The fibronectin type-III domain of human receptor-type tyrosine-protein phosphatase S poses a mixed chemical problem. Its strands expose valine and methionine side chains beside charged residues and a loop of largely small amino acids. A binder must cover the nonpolar surface without stranding polar groups away from water.

Target sequence: PPRKVEAEALNATAIRVLWRSPAPGRQHGQIRGYQVHYVRMEGAEARGPPRIKDVMLADAQWETDDTAEYEMVITNLQPETAYSITVAAYTMKGDGARSKPKVVVTKGA

Starting nanobody (VHH): EVQLLESGGGEVQPGGSLRLSCAASGFTISDFLMSWYRQAPGKQREWVSTIISSGSTAYAESVKGRFTISRDNAKNTLYLQMSSLRAEDTAVYYCAAKDEDLYPFTGIPYWGQGTLVTVKP

Computed backbone of the complex, before any changes:
């Protein structure tokens, strides 16, 4: 799974997600990108379908070492709402394991 | 063994206030997603409020501005301060806890046994 996943609310409708690539021994090919999976929470329960945002890496980034830090901003979210966020890498051979979830509450409008 | 014990319920007039408590044992509440739910007779249980490990809070629209969730990490206790109470707030109130590290579609929250709040008509 991607390492050091962090998430923070930027405002009422956006969350910034940061992560690092999976450990080198856990990859089954060159990483081509990442999927950021998020779902709205109501209390302890997920509500609605999970949503996915893709981050595709350029060919030059595919050749970088495992120290790179990646970022995505999830937008169009509801204010004062909890979201559970996970990240997974994907290669030509399929998706990797998902990170442990991070729960973030968006700010008030 | 995880336990959640709610207290502080009772009868109150419309417009009144109550503070509910949920004493937790067997885990550290600051590491968990802590929530209040309520269930009126004949109705489905509904979410009221949540505080997550970071301290961020969220509320159901029906209680915003009237209810405040908080916690005391030293006492391992969750609170719900209720004000401007209305007849429709009458329900059994439940404390719930879920480990934030569990994927959202897995695991069952821990539940308390509930405390009754009655707002007289």
């Amino acid at each position: 799974p991607p390492r050091k996943v962090e998430a923070e609310a930027l405002n009422a409708t956006a969350i910034r997600v940061l992560w690092r690539s999976p450990a080198p021994g856990r990859q089954h090919g060159q990483i081509r990108g990442y999927q950021v999976h998020y779902v709205r929470m109501e209390g302890a329960e997920a509500r609605g379908p999970p949503r996915i945002k893709d981050v595709m890496l350029a060919d030059a980034q595919w050749e970088t070492d495992d120290t790179a830090e990646y970022e995505m901003v999830i937008t169009n979210l509801q204010p004062e709402t909890a979201y559970s966020i996970t990240v997974a890498a994907y290669t030509m051979k399929g998706d990797g394991a998902r990170s442990k979830p991070k729960v973030v509450v968006t700010k008030g409008a | 063994e995880v336990q959640l014990l709610e207290s502080g319920g009772g009868e109150v007039q419309p417009g009144g206030s109550l503070r509910l408590s949920c004493a937790a044992s067997g885990f550290t509440i600051s590491d968990f997603l802590m929530s209040w739910y309520r269930q009126a007779p004949g109705k489905q249980r509904e979410w009221v409020s949540t505080i997550i490990s970071s301290g961020s809070t969220a509320y159901a629209e029906s209680v915003k501005g009237r209810f405040t969730i908080s916690r005391d990490n030293a006492k391992n206790t969750l609170y719900l301060q209720m004000s401007s109470l209305r007849a429709e707030d009458t329900a059994v109130y439940y404390c719930a806890a879920k480990d934030e590290d569990l994927y959202p579609f897995t695991g069952i929250p821990y539940w308390g046994q509930g405390t009754l709040v009655t707002v007289k008509p």

All structures and binding outcomes here come from computer predictions of the complex, not from measurement. Numbering is sequential along each chain, and residues are the binder's unless assigned to the target. The parent is the best design so far.

## Trial 1

Q: Would dropping tyrosine in place of Ala58 mean missing a better binder?

A: No, predicted binding declines sharply. Ala58, in CDR2, grazes target Glu80 and Val105, and the variant cannot be placed reliably. The rigid ring may not fit there.

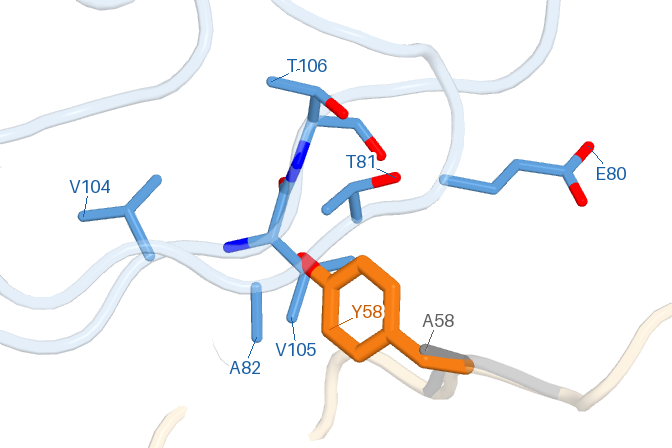
Tyrosine (orange, new) in place of Ala58 (gray, old), laid onto the parent's pose near target Glu80 and Val105 (blue). Dashes in these pictures mark polar contacts in a single prediction; some don't hold up in repeat predictions, and the text doesn't count them.

## Trial 2

Q: Can glutamate in place of Ala58 be regarded as beneficial?

A: No, it is predicted to be very detrimental. Alanine's light contacts give way to an uncertain complex, perhaps because target Glu80 repels the added negative charge.

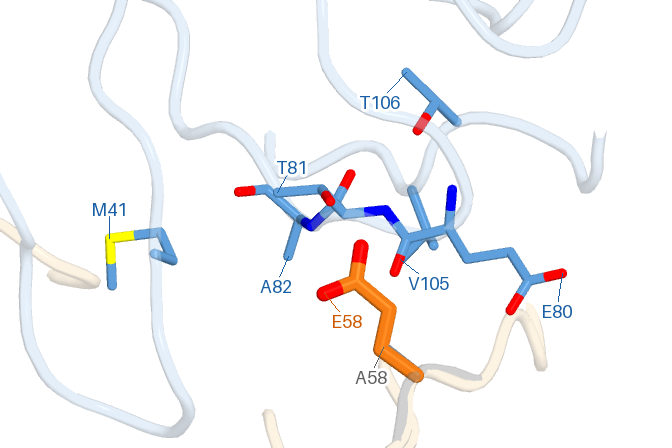
Glutamate in place of Ala58, laid onto the parent's pose near target Glu80 and Val105.

## Trial 3

Q: Is tyrosine in place of Leu33 likely to hurt the interaction?

A: Yes, it is expected to hurt badly. Leu33, in CDR1, brushes target Gly43, Ala44 and Val103. No dependable arrangement emerges with tyrosine, which may crowd the target loop.

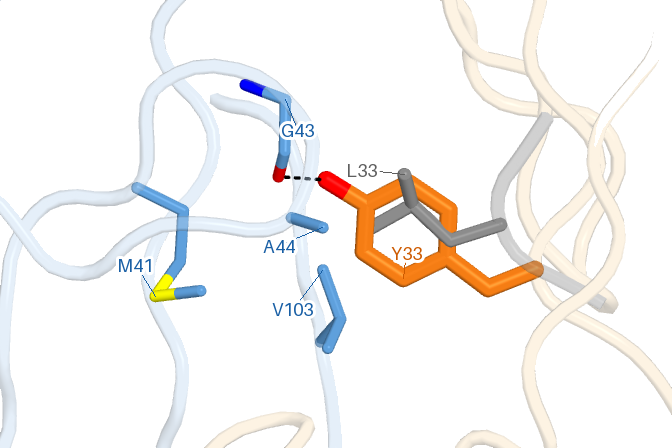
Tyrosine in place of Leu33, near target Gly43, Ala44 and Val103.

## Trial 4

Q: Would dropping tyrosine in place of Phe105 mean missing a better binder?

A: Yes, keep it; predicted binding improves. This CDR3 ring still rests against target Val39, Ala46 and Pro50, and now hydrogen-bonds to the backbone of target Gly48. The hydroxyl apparently adds a polar link without sacrificing packing. This variant becomes the parent.

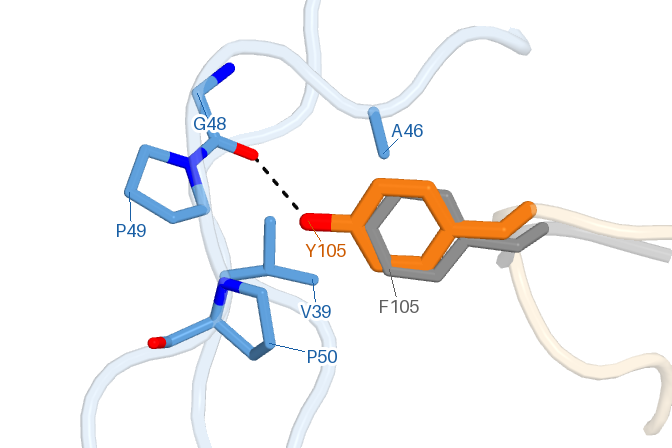
Tyrosine in place of Phe105, near target Val39, Ala46, Gly48 and Pro50.

## Trial 5

Q: Is serine in place of Asp101 beneficial?

A: No, it is predicted to be inconsequential. Aspartate, in CDR3, lies against target Lys100, whereas serine only skims target Lys100 and Pro101. The negative charge seems dispensable, but the parent stays unchanged.

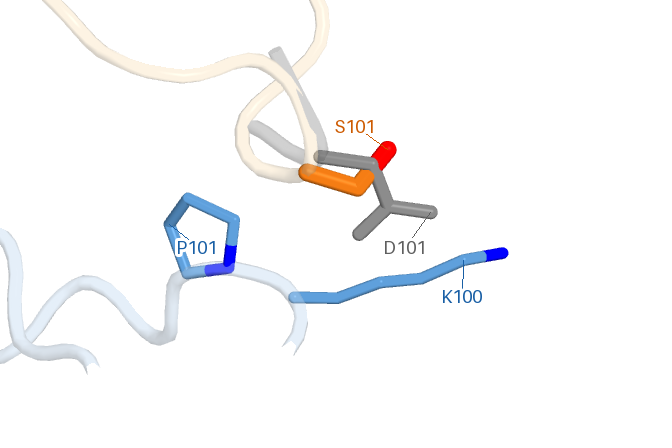
Serine in place of Asp101, near target Lys100 and Pro101.

## Trial 6

Q: Is isoleucine in place of Leu33 likely to hurt?

A: Yes, modelled binding weakens. In the current parent, leucine sits against target Ala44; isoleucine makes only glancing contact with target Met41, Gly43, Ala44 and Val103. Both are equally large and nonpolar, so shape probably matters.

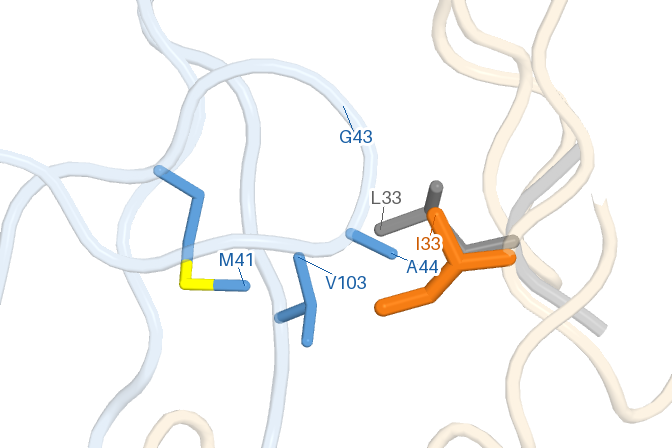
Isoleucine in place of Leu33, near target Met41, Gly43, Ala44 and Val103.

## Trial 7

Q: Would we miss a better binder by dropping the combination of isoleucine in place of Leu33, glutamate in place of Thr50 and isoleucine in place of Thr57?

A: No, predicted binding falls steeply, leaving no trustworthy complex. In the parent's CDR2, Thr50 just reaches target Gly43, and Thr57 target Val105. Ile33 is already unfavorable alone; the other replacements' effects cannot be separated.

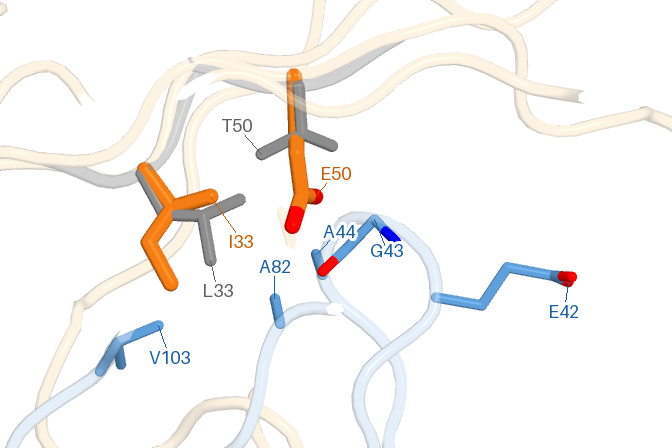
Isoleucine and glutamate in place of Leu33 and Thr50, laid onto the parent's pose near target Gly43 and Ala44.

## Trial 8

Q: Does proline in place of Ile52 benefit target engagement?

A: No, the computed effect is severely detrimental. Ile52, in CDR2, covers target Val103, Val104 and Val105, while the variant finds no convincing position. Proline may lose that hydrophobic packing or distort the backbone.

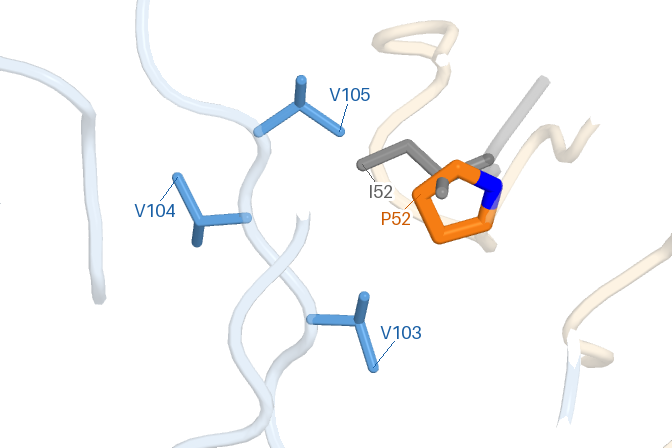
Proline in place of Ile52, near target Val103, Val104 and Val105.

## Trial 9

Q: Is it likely to hurt to combine isoleucine in place of Leu33, aspartate in place of Ser54 and serine in place of Asp101?

A: Yes, predicted binding suffers greatly, and the placement becomes unreliable. The parent's contacts with target Ala44 and Lys100 are at stake, but Ser54 has no consistent partner. The contacts do not explain so large a loss.

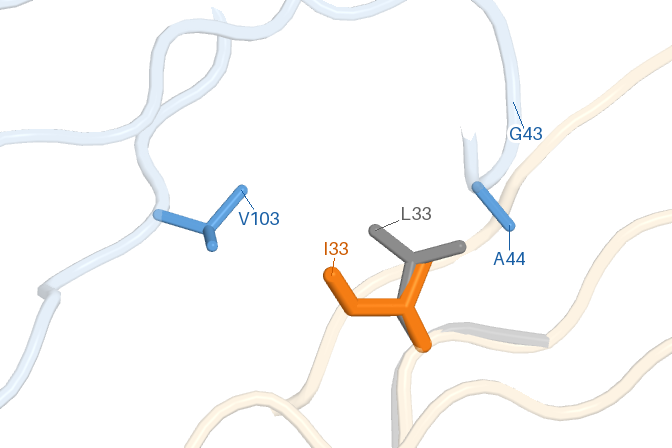
Isoleucine in place of Leu33, laid onto the parent's pose near target Gly43, Ala44 and Val103.

## Trial 10

Q: Should the panel keep a variant with isoleucine in place of Leu33, leucine in place of Ala58 and phenylalanine in place of Tyr105?

A: No, drop it; predicted binding declines. Leu58 gains packing against target Glu80, Ala82 and Val105, but Ile33 loses target Ala44 and Phe105 loses the hydrogen bond to target Gly48. Those losses plausibly outweigh anything Leu58 offers.

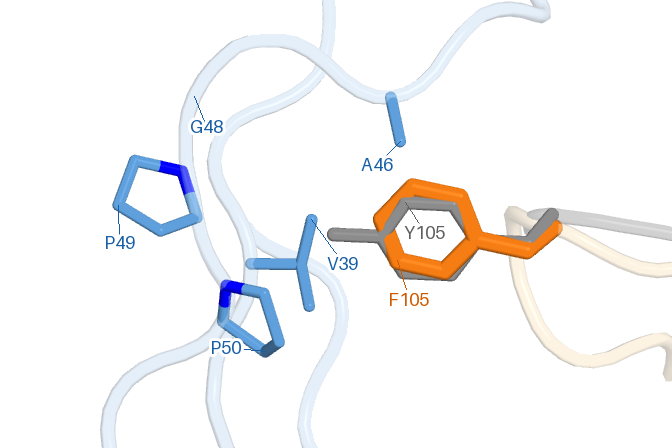
Phenylalanine in place of Tyr105, near target Val39, Ala46, Gly48 and Pro50.

## Trial 11

Q: Are phenylalanine in place of Leu33, lysine in place of Asp101 and valine in place of Tyr105 beneficial together?

A: No, they are predicted to be highly detrimental, with no credible docking. Phenylalanine may crowd target Ala44, lysine may repel target Lys100, and valine lacks tyrosine's ring and hydroxyl. None can be blamed individually.

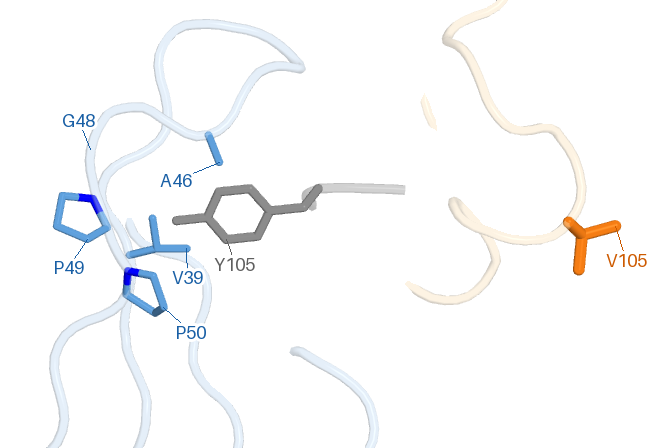
Valine in place of Tyr105, laid onto the parent's pose near target Val39, Ala46 and Pro50.

## Trial 12

Q: Could you tell me whether aspartate in place of Glu100 is likely to hurt?

A: Yes, a large loss is predicted. Glu100, in CDR3, leans on target Val103, and the variant has no well-defined placement. Aspartate keeps the charge but is one methylene shorter, suggesting that reach matters.

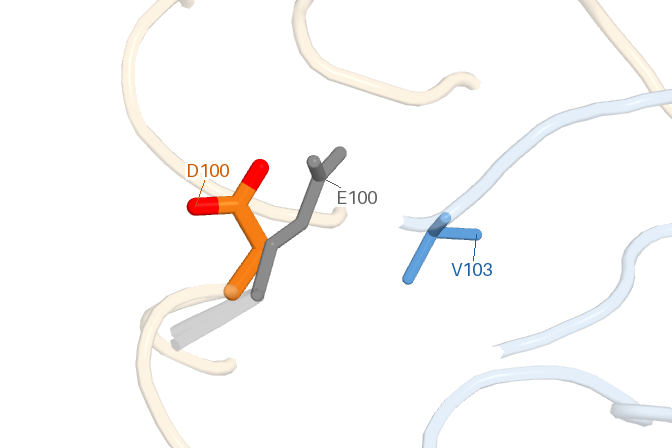
Aspartate in place of Glu100, near target Val103.

## Trial 13

Q: Would we miss a better binder by dropping the variant with valine in place of Ser35, isoleucine in place of Lys98 and lysine in place of Asp101?

A: No, modelled binding is far worse and the complex uncertain. In the parent, Ser35 in CDR1 grazes target Gly43 and Ala44, while Lys98 in CDR3 hydrogen-bonds to that alanine's backbone. Isoleucine's side chain cannot donate such a bond, though any of the three replacements could contribute.

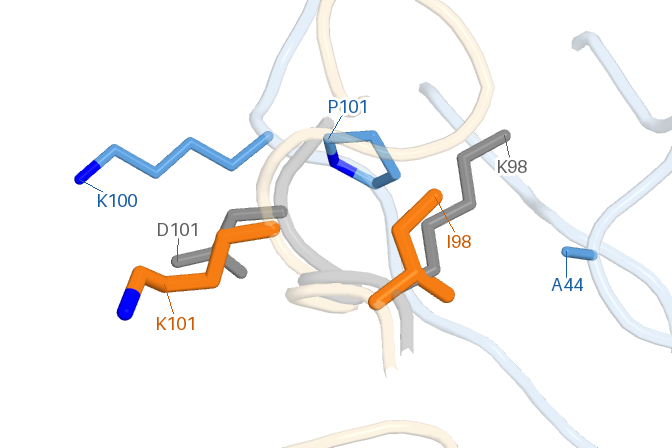
Isoleucine and lysine in place of Lys98 and Asp101, near target Ala44, Lys100 and Pro101.

## Trial 14

Q: Is it beneficial to combine aspartate in place of Ile52, alanine in place of Glu100 and glutamate in place of Asp101?

A: No, it is predicted to be strongly detrimental, yielding no reliable arrangement. Asp101 normally meets target Lys100, and both Ile52 and Glu100 meet target Val103. Adding charge and removing bulk beside that nonpolar strand may be responsible.

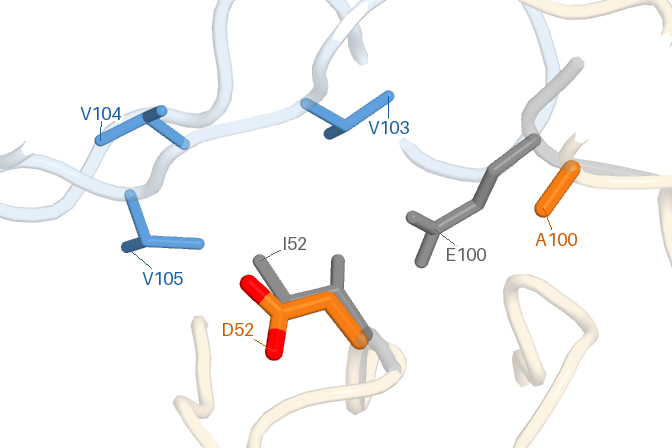
Aspartate and alanine in place of Ile52 and Glu100, laid onto the parent's pose near target Val103 to Val105.

## Trial 15

Q: Are arginine in place of Lys98, serine in place of Asp101 and glutamate in place of Leu102 likely to hurt together?

A: No, they are predicted to help, and this variant becomes the parent. Arg98 preserves the packing and backbone hydrogen bond at target Ala44, and Ser101 lies against target Lys100. Glu102 gives up leucine's faint contact with target Pro101.

Their CDR3 neighbors change partners. Tyr103 gains target Pro101, while Pro104 loses target Val39 and Met41. Tyr105 picks up target Met41 and moves its hydrogen bond from target Gly48 to Ser84. The gain may reflect this resettling, and no single replacement can take the credit.

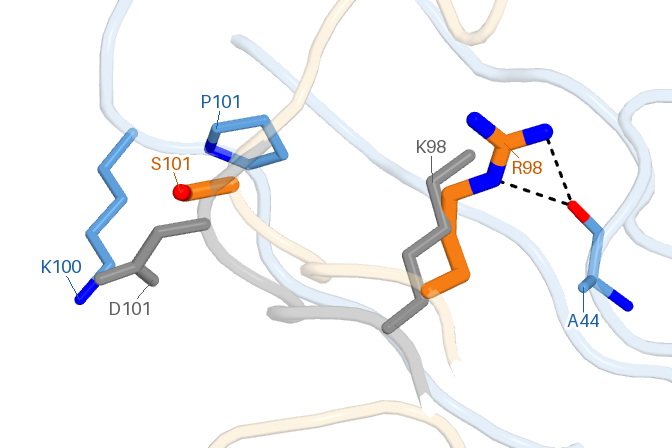
Arginine and serine in place of Lys98 and Asp101, near target Ala44, Lys100 and Pro101.

## Trial 16

Q: Should the panel keep a variant with asparagine in place of Leu33, tryptophan in place of Ser101 and histidine in place of Tyr105?

A: No, predicted binding drops heavily, without a convincing complex. The parent's Leu33 covers target Gly43 and Ala44, and Tyr105 covers target Val39, Met41, Ala46 and Ser84. More polar side chains may suit these patches poorly, and tryptophan may crowd target Lys100.

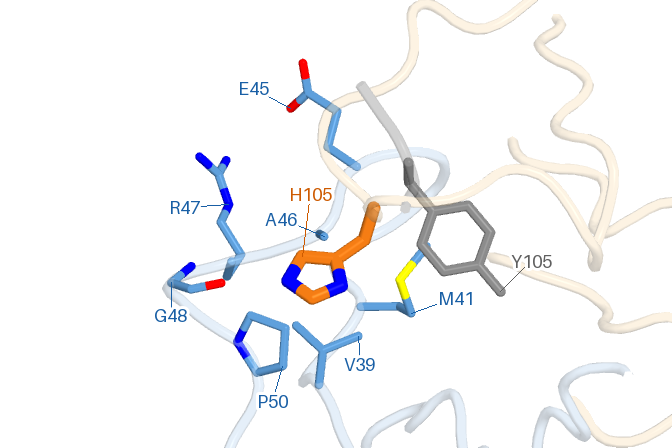
Histidine in place of Tyr105, laid onto the parent's pose near target Val39, Met41 and Ala46.

## Trial 17

Q: Can phenylalanine in place of Glu100 be regarded as beneficial?

A: No, it is predicted to be very detrimental. Glutamate rests on target Val103, whereas the variant cannot be positioned with confidence. Hydrophobicity alone seems insufficient; glutamate's length and flexibility may both count.

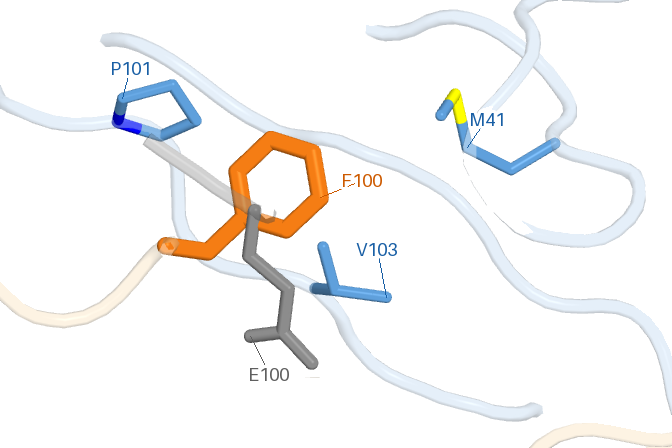
Phenylalanine in place of Glu100, near target Met41, Pro101 and Val103.

## What this target wants

The best design comes from trial 15 and carries Arg98, Ser101, Glu102 and Tyr105. It is predicted to bind far better than the starting nanobody, with moderate confidence in the modelled interface.

Final sequence: EVQLLESGGGEVQPGGSLRLSCAASGFTISDFLMSWYRQAPGKQREWVSTIISSGSTAYAESVKGRFTISRDNAKNTLYLQMSSLRAEDTAVYYCAARDESEYPYTGIPYWGQGTLVTVKP

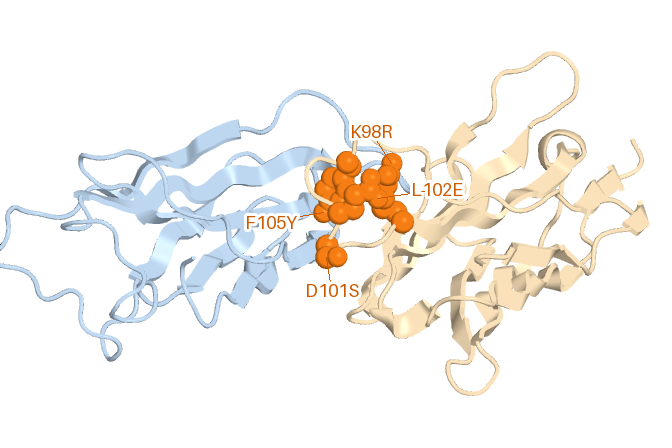
The final complex, with the target pale blue, the binder pale orange and the replaced side chains as orange spheres.

The predictions favor gripping the target's Glu42 to Ala44 loop with backbone hydrogen bonds from Arg98 and framework Tyr37, supported by packing from Leu33, Ser35, Trp47 and Pro109. On the target's valine-rich strand, they favor hydrophobic Ile52 and long, flexible Glu100, with Ser56 alongside and framework Lys64 forming a salt bridge to target Glu80. At binder position 105 they prefer tyrosine, which both packs and hydrogen-bonds, while Tyr103 covers target Thr86, Arg98 and Pro101. Binder position 101 accepts serine or aspartate.

They disfavor tyrosine or isoleucine at binder position 33, proline at 52, tyrosine or glutamate at 58, and aspartate or phenylalanine at 100. Even conservative replacements can weaken predicted binding where a side chain's shape or reach appears to matter.